# Reviewing a nanobody against a PsbP-domain protein, mutation by mutation

The binder covers a mostly greasy face of its target: one side of a helix rich in aromatic and aliphatic side chains, the strands beside it, and a polar loop along the edge. Charged residues ring this face. The target is a PsbP C-terminal domain-containing protein from Cytophagales, and the binder is a nanobody.

Target sequence: MIKIGLLIFLFFNINEEGHKLVKTKITNNITVSIPKELMAMTPEDIALRHPSVRKPIAAFTDPDRVIDFSIKTSATQWPDANIEMSQQFFKAGIYNLYDRVEMIEEGIREIHHKKYIYFEFDSRINGDRRAIGDQEAIVKYSYVLYLVEKNRTLVITFTCPDQMKSEWQETARAVMNSLKIK

Starting binder sequence: EVQLVESGGGLVQPGGSLRLSCAASGRTSGIVVMAWFRQAPGQEREFVAGIDLKTGTTLYADSVRGRFTNSRDNSKNTLYLQMNSLRAEDTAVYYCAALVGERGFHGDPGDLTMYWGQGTLVTVSS

This is the structural model for those sequences.
């Protein structure tokens, strides 16, 4: 019994000291709770960090520009035929995007009446010493949701540097759990 | 940027066999998955079979498991679908698809793109 109590106490204390969440209306159809520390990306931030001709539906960052939370439409129009198949194909895509992926958790989960494919992982893109200024390796924590709908696929992504993972991991999970998409 | 051309469709009797081919060309270096989908008249496009090109792992829809075999040649740019024990319900236009990822410098899970071929008709009829 004492061990059960201690486990519950540790679980409940992880998130409270870090970040307060503010319920934010992104569109008439999308609501999410965003940490007070994050602010909407400027057009310049978006051009640098999300350079697609398709602008994100929402993009938030911190004052130091190291945390990224975004809601985007994917370039992929995936038939809504088999969620388990889609999970395996998105997983293959994720492993192709990085030099190393350490999967923490993956699966299919329901958040406010919608089924999402999710991946929570650590990743590495190796450095390139040939670049000006010696490009360092990029090591990040990521939480990603895919919502495959008949007319679109939405990709919701939270990332932060690996050294901030312990501070932000529970907050990332709380942000994703707050997502409402009609 | 990636072109997919299916071939091998045709008319076949129930219980018969066909082999479909999908040739990929263009900028093929980023292809991570190749797959077959099909669409019967009045139906949504549905998954048939897929292969992870890095691991060789294959996945099949339950309706075709044991009857269809997905494979590729050693060039890695051609996907095959061997269809055995064909049934009337297998009648459809069969589409090849390729999932392409380019990681850029920072990696973006939304940078995955699906390309589609034009399809090849398979008719299973007496």
């Amino acid at each position: 019994m004492i061990k059960i109590g201690l486990l519950i106490f540790l679980f409940f204390n992880i998130n409270e000291e870090g970040h307060k969440l503010v319920k934010t209306k992104i569109t008439n159809n999308i609501t999410v709770s965003i940490p007070k520390e994050l602010m909407a990306m400027t057009p310049e931030d978006i051009a640098l960090r999300h350079p697609s001709v398709r602008k994100p539906i929402a993009a938030f960052t911190d004052p130091d520009r190291v945390i990224d939370f975004s809601i985007k439409t994917s370039a992929t129009q995936w038939p809504d035929a088999n969620i388990e198949m889609s999970q395996q194909f998105f997983k293959a895509g994720i492993y192709n995007l990085y030099d190393r992926v350490e999967m923490i958790e993956e699966g299919i989960r329901e958040i406010h009446h919608k089924k999402y494919i999710y991946f929570e992982f650590d990743s590495r893109i190796n450095g390139d010493r040939r670049a000006i200024g010696d490009q360092e390796a990029i090591v990040k924590y990521s939480y990603v949701l895919y919502l495959v709908e008949k007319n679109r696929t939405l990709v919701i992504t939270f990332t932060c540097p690996d050294q901030m993972k312990s501070e932000w991991q529970e907050t990332a999970r709380a942000v994703m759990n707050s997502l409402k998409i009609k | 940027e990636v072109q997919l051309v299916e071939s091998g469709g045709g008319l076949v009797q129930p219980g018969g066999s066909l082999r479909l081919s999908c040739a990929a060309s263009g900028r093929t270096s980023g292809i991570v998955v190749m797959a077959w989908f099909r669409q019967a008249p009045g139906q949504e496009r549905e998954f048939v079979a897929g292969i992870d090109l890095k691991t060789g792992t294959t996945l099949y829809a339950d309706s075709v498991r044991g009857r269809f075999t997905n494979s590729r040649d050693n060039s890695k740019n051609t996907l095959y679908l061997q269809m055995n024990s064909l049934r009337a319900e297998d009648t459809a236009v069969y589409y090849c698809a390729a999932l392409v990822g380019e990681r850029g410098f920072h990696g973006d899970p939304g940078d995955l793109t699906m390309y589609w071929g034009q399809g090849t008709l398979v008719t299973v009829s007496s």

Numbering runs sequentially along each chain, so binder positions are not in an antibody numbering scheme. Structures and binding labels alike are computed from modelled interfaces; none of them comes from an experiment.

On the target, F89, F90, G93, I94 and L97 form the helical part of the site. I125, I138, K140 and V144 lie on the strands, and S74 to D80 form the loop. In the starting model, the binder's CDR1 residues V33 and A35 rest on F89, with V32 against N96. CDR3 does most of the remaining work: L99 meets W78 and F89, R103 pairs with D99, H106 sits on I138, and L112 fills the space beside F90 and G93. Framework residues F37 and F47 cover M85.

## Trial 1: G101L and D108S

Both mutations are in CDR3. In the parent sequence, G101 only grazes the target's N96, and D108 lightly touches L97 and Y98. The double mutant is a poorer predicted binder, so the parent sequence stays as it was. L101 now packs against G93, I94 and L97, and S108 hydrogen-bonds to T159, while H106 loses I138. The contacts gained look favorable, so they do not explain the drop.

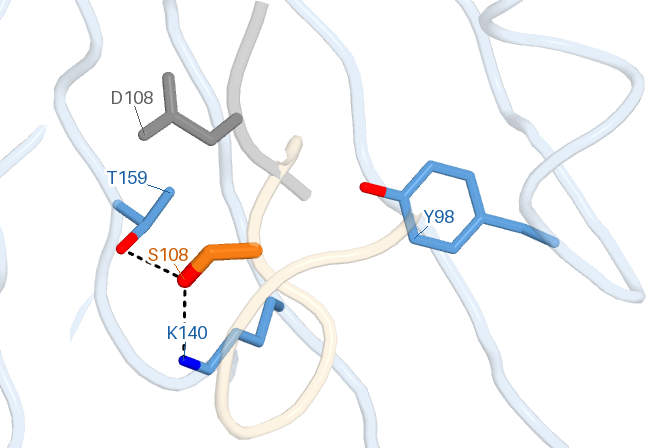
Close-up of D108S with the old binder laid onto the new pose: old side chain gray, new one orange, and target residues Y98, K140 and T159 blue. Only one of the repeated predictions is pictured each time, with dashes for its possible hydrogen bonds; a bond that most other predictions lack is treated as absent in the text.

## Trial 2: A35G and G107L

A35, in CDR1, packs on the target's F89. G107, in CDR3, lightly touches Y98, I125 and K140. With both changed, the design is predicted to bind worse, and the parent sequence is kept. G35 scarcely reaches F89, and L107 makes only slight contact with L97 and Y98. The pose shifts, costing F37 its packing on P79 and M85 and R103 its packing on L97. Plausibly, the lost hydrophobic cover matters, but the pair cannot be separated here.

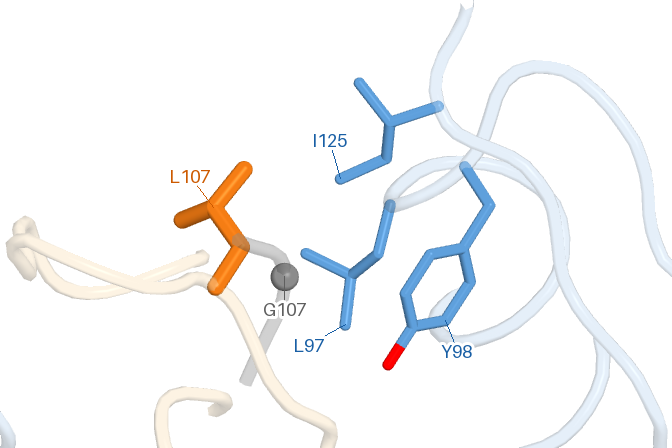
Close-up of G107L with target residues L97, Y98 and I125.

## Trial 3: H106I and G107V

These CDR3 neighbors face the target's strands. H106 packs on I138 and its backbone hydrogen-bonds to K140; G107 makes light contact with Y98, I125 and K140. By the model, this variant is less likely to bind, and the parent sequence remains. I106 moves onto R49, giving up both earlier contacts, while V107 packs on L97, Y98 and I125. The pose shifts as well. The loss of H106's anchoring may outweigh the grease added next door.

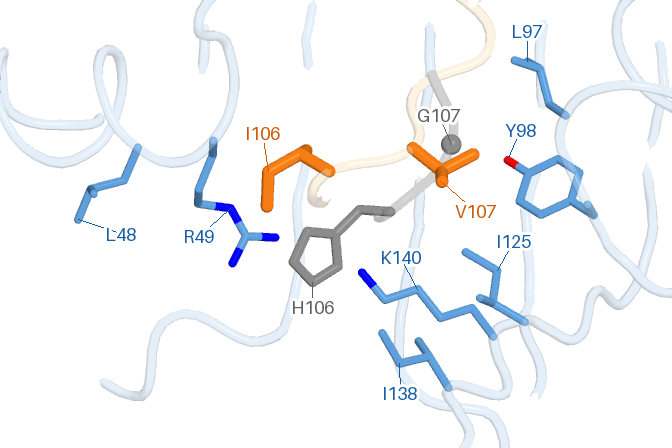
Close-up of G107V and H106I with target residues L48, R49, L97, Y98, I125, I138 and K140.

## Trial 4: D52S and G101L

D52, in CDR2, lightly touches the target's A92, and G101 grazes N96. Computed binding goes down, so neither mutation is carried forward. S52 gains a hydrogen bond to N96, L101 packs on L97, and K54 pairs with D99. In the shifted pose, however, F37 loses M85 and R103 loses L97. Those losses may offset the new polar contacts, though the contacts alone do not settle it.

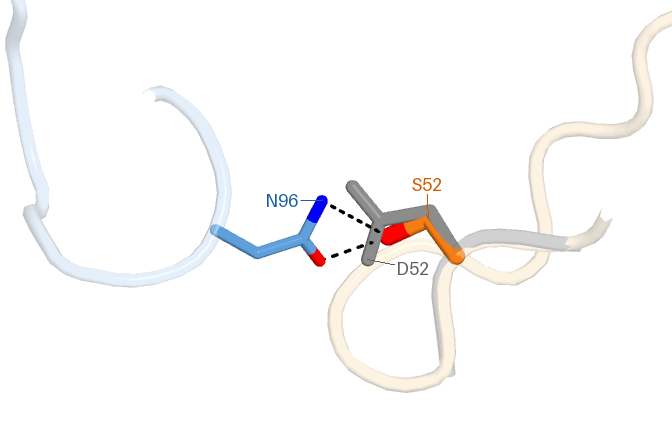
Close-up of D52S with the old binder laid onto the new pose and target residue N96.

## Trial 5: G101S

Here G101, still only grazing N96, changes alone. The variant ranks level with the parent sequence, which is retained. S101 is no better engaged, making slight contact with L97. The pose shifts: Q39 hydrogen-bonds to the target's D80 and R45 packs on P79, but F37 loses P79, R103 loses L97 and H106 loses I138. Gains and losses may roughly cancel.

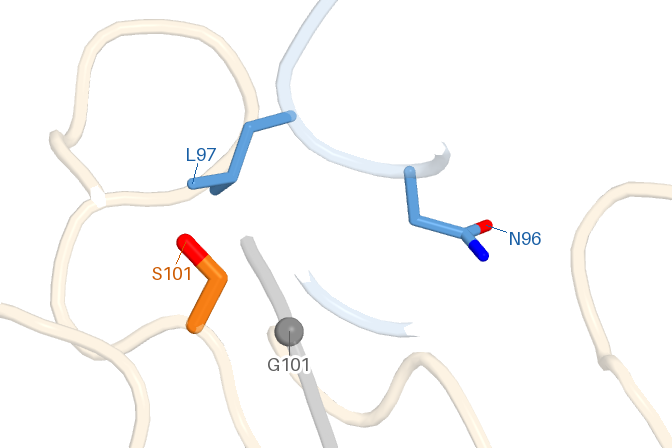
Close-up of G101S with target residues N96 and L97.

## Trial 6: G107P and L112R

G107 lightly touches Y98, I125 and K140, while L112 packs on the target's F90 and G93. The double mutant is a far poorer predicted binder, and the parent sequence stands. The model settles on no reliable placement for it, so there are no new contacts to read. Putting a positive charge where leucine met a greasy surface is a likely problem, but proline at 107 could also contribute.

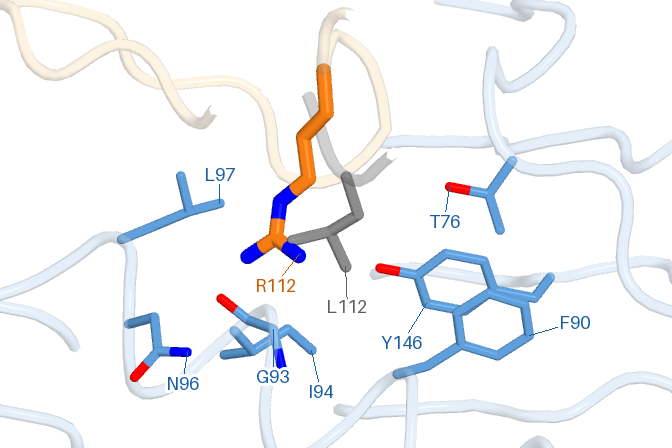
Close-up of L112R with target residues T76, F90, G93, I94, N96, L97 and Y146.

## Trial 7: D52E

D52 lightly touches the target's A92, and this mutation lengthens the side chain while keeping its negative charge. Predicted binding is essentially unchanged, so the parent sequence is kept. E52 now packs on A92, and M114 gains contact with T76. A little more contact with one small alanine probably offers little to gain.

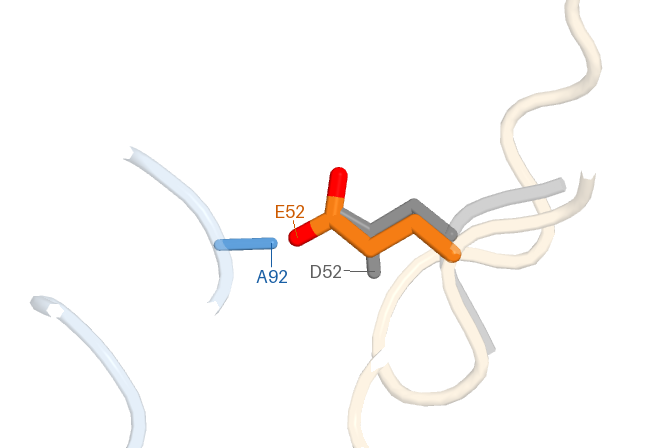
Close-up of D52E with target residue A92.

## Trial 8: G107L

G107L now stands alone, replacing a glycine that lightly touches Y98, I125 and K140. It ranks worse than the parent sequence, which continues unchanged. L107 does pack on I125, P109 reaches I94, and D111 pairs with K72. But H106 moves to R49, losing I138 and its backbone hydrogen bond to K140. The likely reason is size: the larger side chain seems to displace its neighbor.

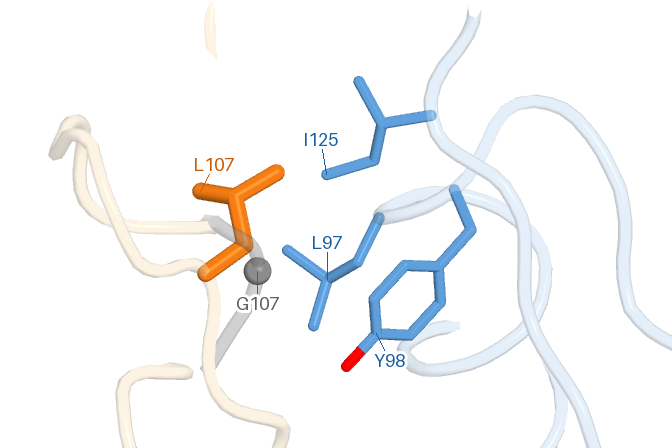
Close-up of G107L with target residues L97, Y98 and I125.

## Trial 9: D52N and L112I

D52 lightly touches A92, and L112 packs on F90 and G93. Together, these mutations make a better predicted binder, and the parent sequence now carries N52 and I112. N52 still only brushes A92. I112 packs on W78, G93, I94 and L97, G101's backbone hydrogen-bonds to N96, and R103 reaches Y98. E44 comes near D80, a like-charge contact that should not help. The broader hydrophobic contact at 112 is a plausible reason, but the credit cannot be divided.

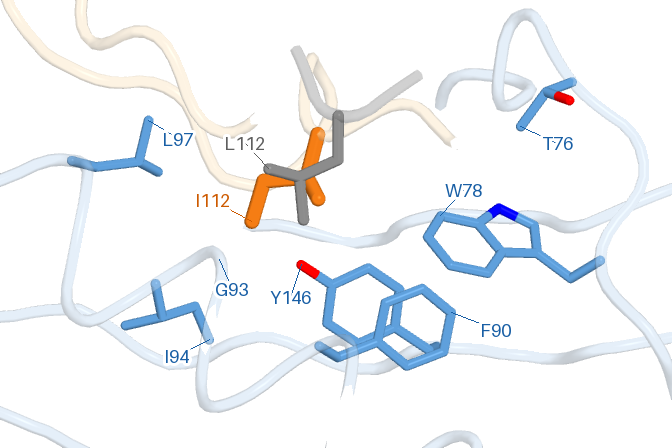
Close-up of L112I with target residues T76, W78, F90, G93, I94, L97 and Y146.

## Trial 10: G30S

G30, in CDR1, lies at the edge of the interface and lightly touches the target's N96. The model sees no real difference after the mutation, so glycine stays. S30 makes the same slight contact, and nothing else of note changes. A small polar side chain that gains no partner would be expected to have little effect.

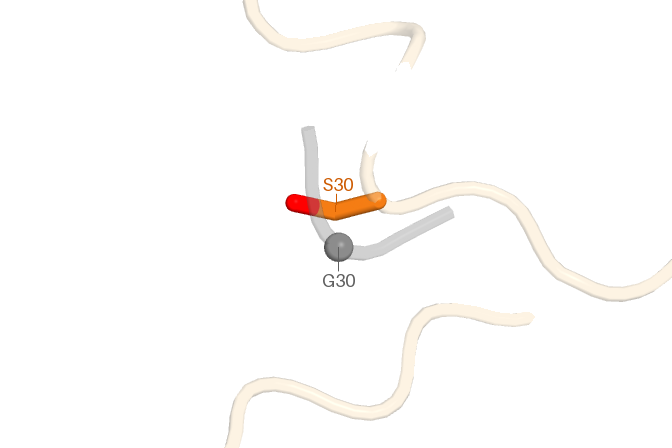
Close-up of G30S, where no target residue is close enough to be drawn.

## Trial 11: T113E

T113, late in CDR3, packs on the target's T76. With this single mutation, computed binding goes up, and E113 joins the parent sequence. The new side chain hydrogen-bonds to S74 and T76, including the backbone of A75 and T76, and packs along all three residues. F37 loses M85, while L99 gains A92. A longer, polar, charged side chain appears to suit this hydroxyl-rich loop better than threonine does.

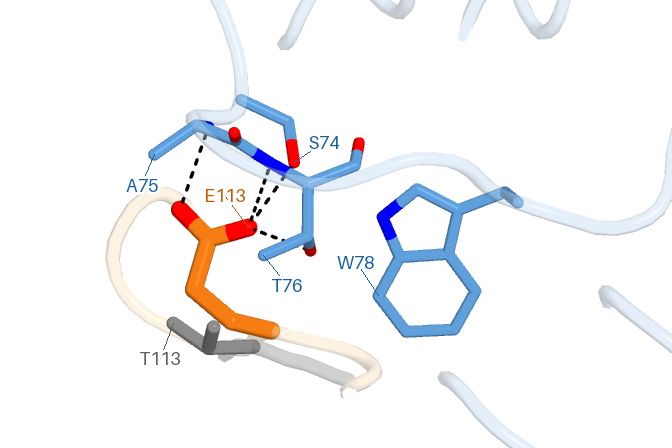
Close-up of T113E with target residues S74, A75, T76 and W78.

## Trial 12: V32A and G101A

In the current parent sequence, V32 packs on the target's A92 and N96, and G101's backbone hydrogen-bonds to N96. The pair leaves the prediction about where it was, and neither mutation is adopted. A32 keeps N96 but loses A92; A101 packs on G93 and L97 in place of the backbone bond. F105 gains L48 and R49, while F37 loses P79. These exchanges may balance out.

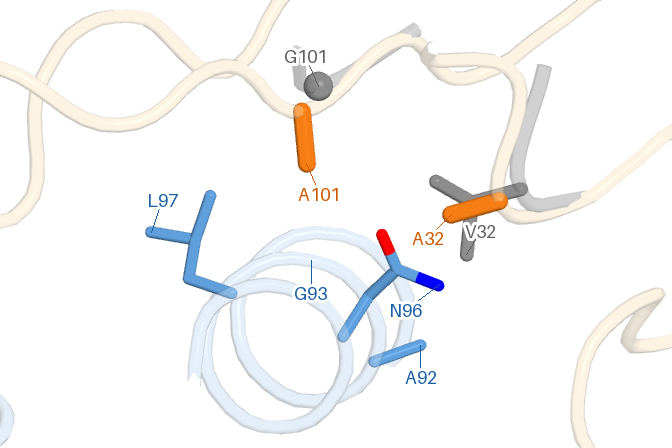
Close-up of G101A and V32A with target residues A92, G93, N96 and L97.

## Trial 13: G107L and D111M

G107's backbone hydrogen-bonds to the target's Y98, and D111 forms a salt bridge with K72. The double mutant is predicted to bind much worse, so the parent sequence is unchanged. L107 packs on Y98 and I125, but M111 finds no steady partner, and R103 loses I125. Losing the charge pair with K72 is a likely cost, added to a leucine that already ranked worse alone in an earlier background.

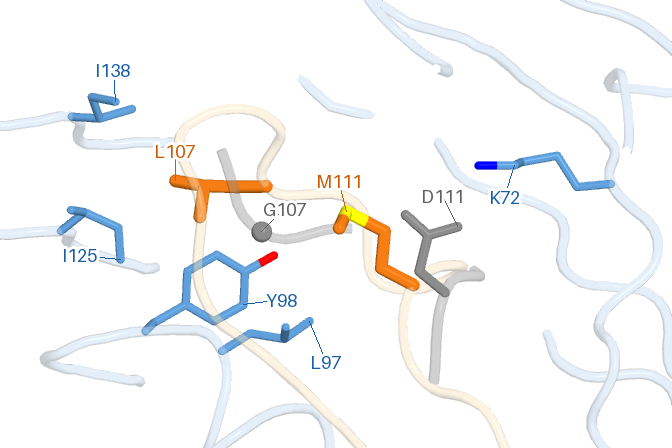
Close-up of G107L and D111M with target residues K72, L97, Y98, I125 and I138.

## Trial 14: G101A and P109M

G101's backbone hydrogen-bonds to N96. P109 packs on L97 and V144, and its backbone hydrogen-bonds to Y146. The variant is more likely to bind, by the model, and A101 and M109 enter the parent sequence. A101 packs on G93, N96 and L97; M109 covers I94, L97, V144 and T157. F105 reaches L48 and R49, and D108 pairs with R49 rather than K72. Methionine's longer hydrophobic side chain probably helps, though the two mutations are not separated.

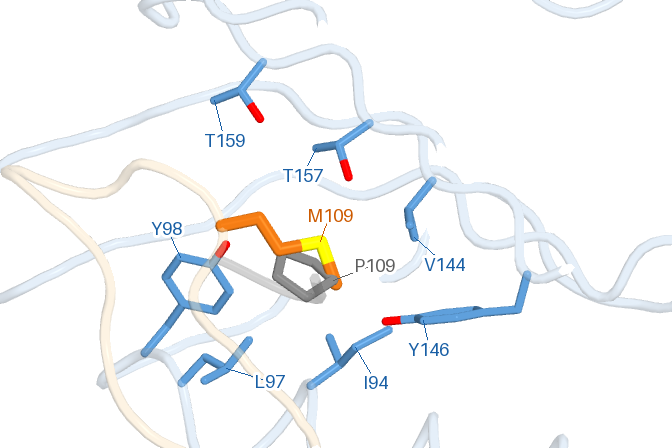
Close-up of P109M with the old binder laid onto the new pose and target residues I94, L97, Y98, V144, Y146, T157 and T159.

## Trial 15: M114Q

M114 packs on the target's W78 and F89, and its backbone hydrogen-bonds to T76. Changing it alone gives a far poorer predicted binder, so methionine stays. Q114 keeps the backbone bond and W78 and adds T76, but it loses F89; V32 also loses A92, and F37 loses P79. A polar amide is likely a poor match for this aromatic surface.

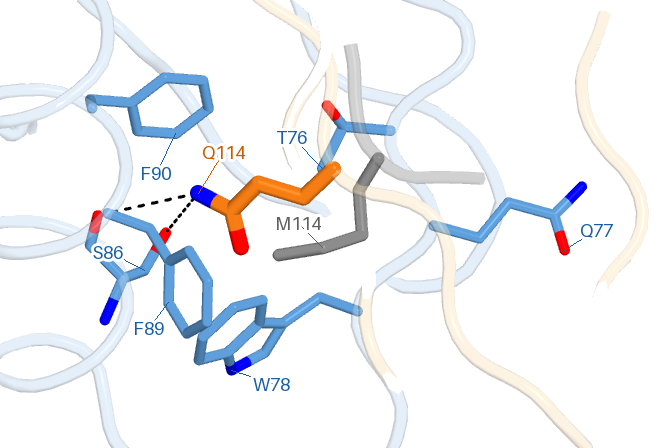
Close-up of M114Q with target residues T76, Q77, W78, S86, F89 and F90.

## The resulting design

The best design is the parent sequence from trial 14, with D52N, G101A, P109M, L112I and T113E relative to the start. It ranks far better than the starting binder, and its modelled interface is confident.

Final binder sequence: EVQLVESGGGLVQPGGSLRLSCAASGRTSGIVVMAWFRQAPGQEREFVAGINLKTGTTLYADSVRGRFTNSRDNSKNTLYLQMNSLRAEDTAVYYCAALVAERGFHGDMGDIEMYWGQGTLVTVSS

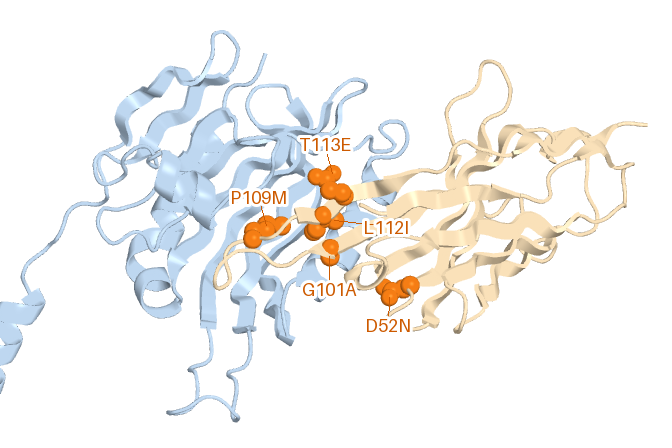
The whole final complex, with the target pale blue, the binder pale orange, and the side chains that differ from the start shown as orange spheres.

## What this target wants from a binder

The predictions favor a hydrophobic core facing F89, F90, G93, I94 and L97. Binder positions 33, 35, 47, 99, 109, 112 and 114 supply it. Position 114 gives the clearest warning: methionine is strongly preferred to glutamine. Isoleucine at 112 and methionine at 109 look favorable, but each arrived with a partner mutation, and arginine at 112 failed only in company with proline at 107.

Along the loop from S74 to T76, position 113 favors a side chain that can both hydrogen-bond and reach; glutamate beats threonine there in a clean comparison. Nearby, an acidic residue at 111 suits K72, and losing it is a probable, though not isolated, cost. R103 complements D99 and is worth keeping.

Position 107 is best left as glycine. Leucine ranks worse there by itself, and every other variant that replaces this glycine also falls, though always with a second mutation. Keeping H106 on I138 and K140 also seems prudent.

Position 101 tolerates serine, and alanine appears in a better design; leucine appears only in poorer pairs. Positions 30 and 52 offer less leverage: G30S and D52E change little, and the value of N52 remains unresolved. A remaining concern is E44 beside D80, where two negative charges sit close together and no replacement has been tried.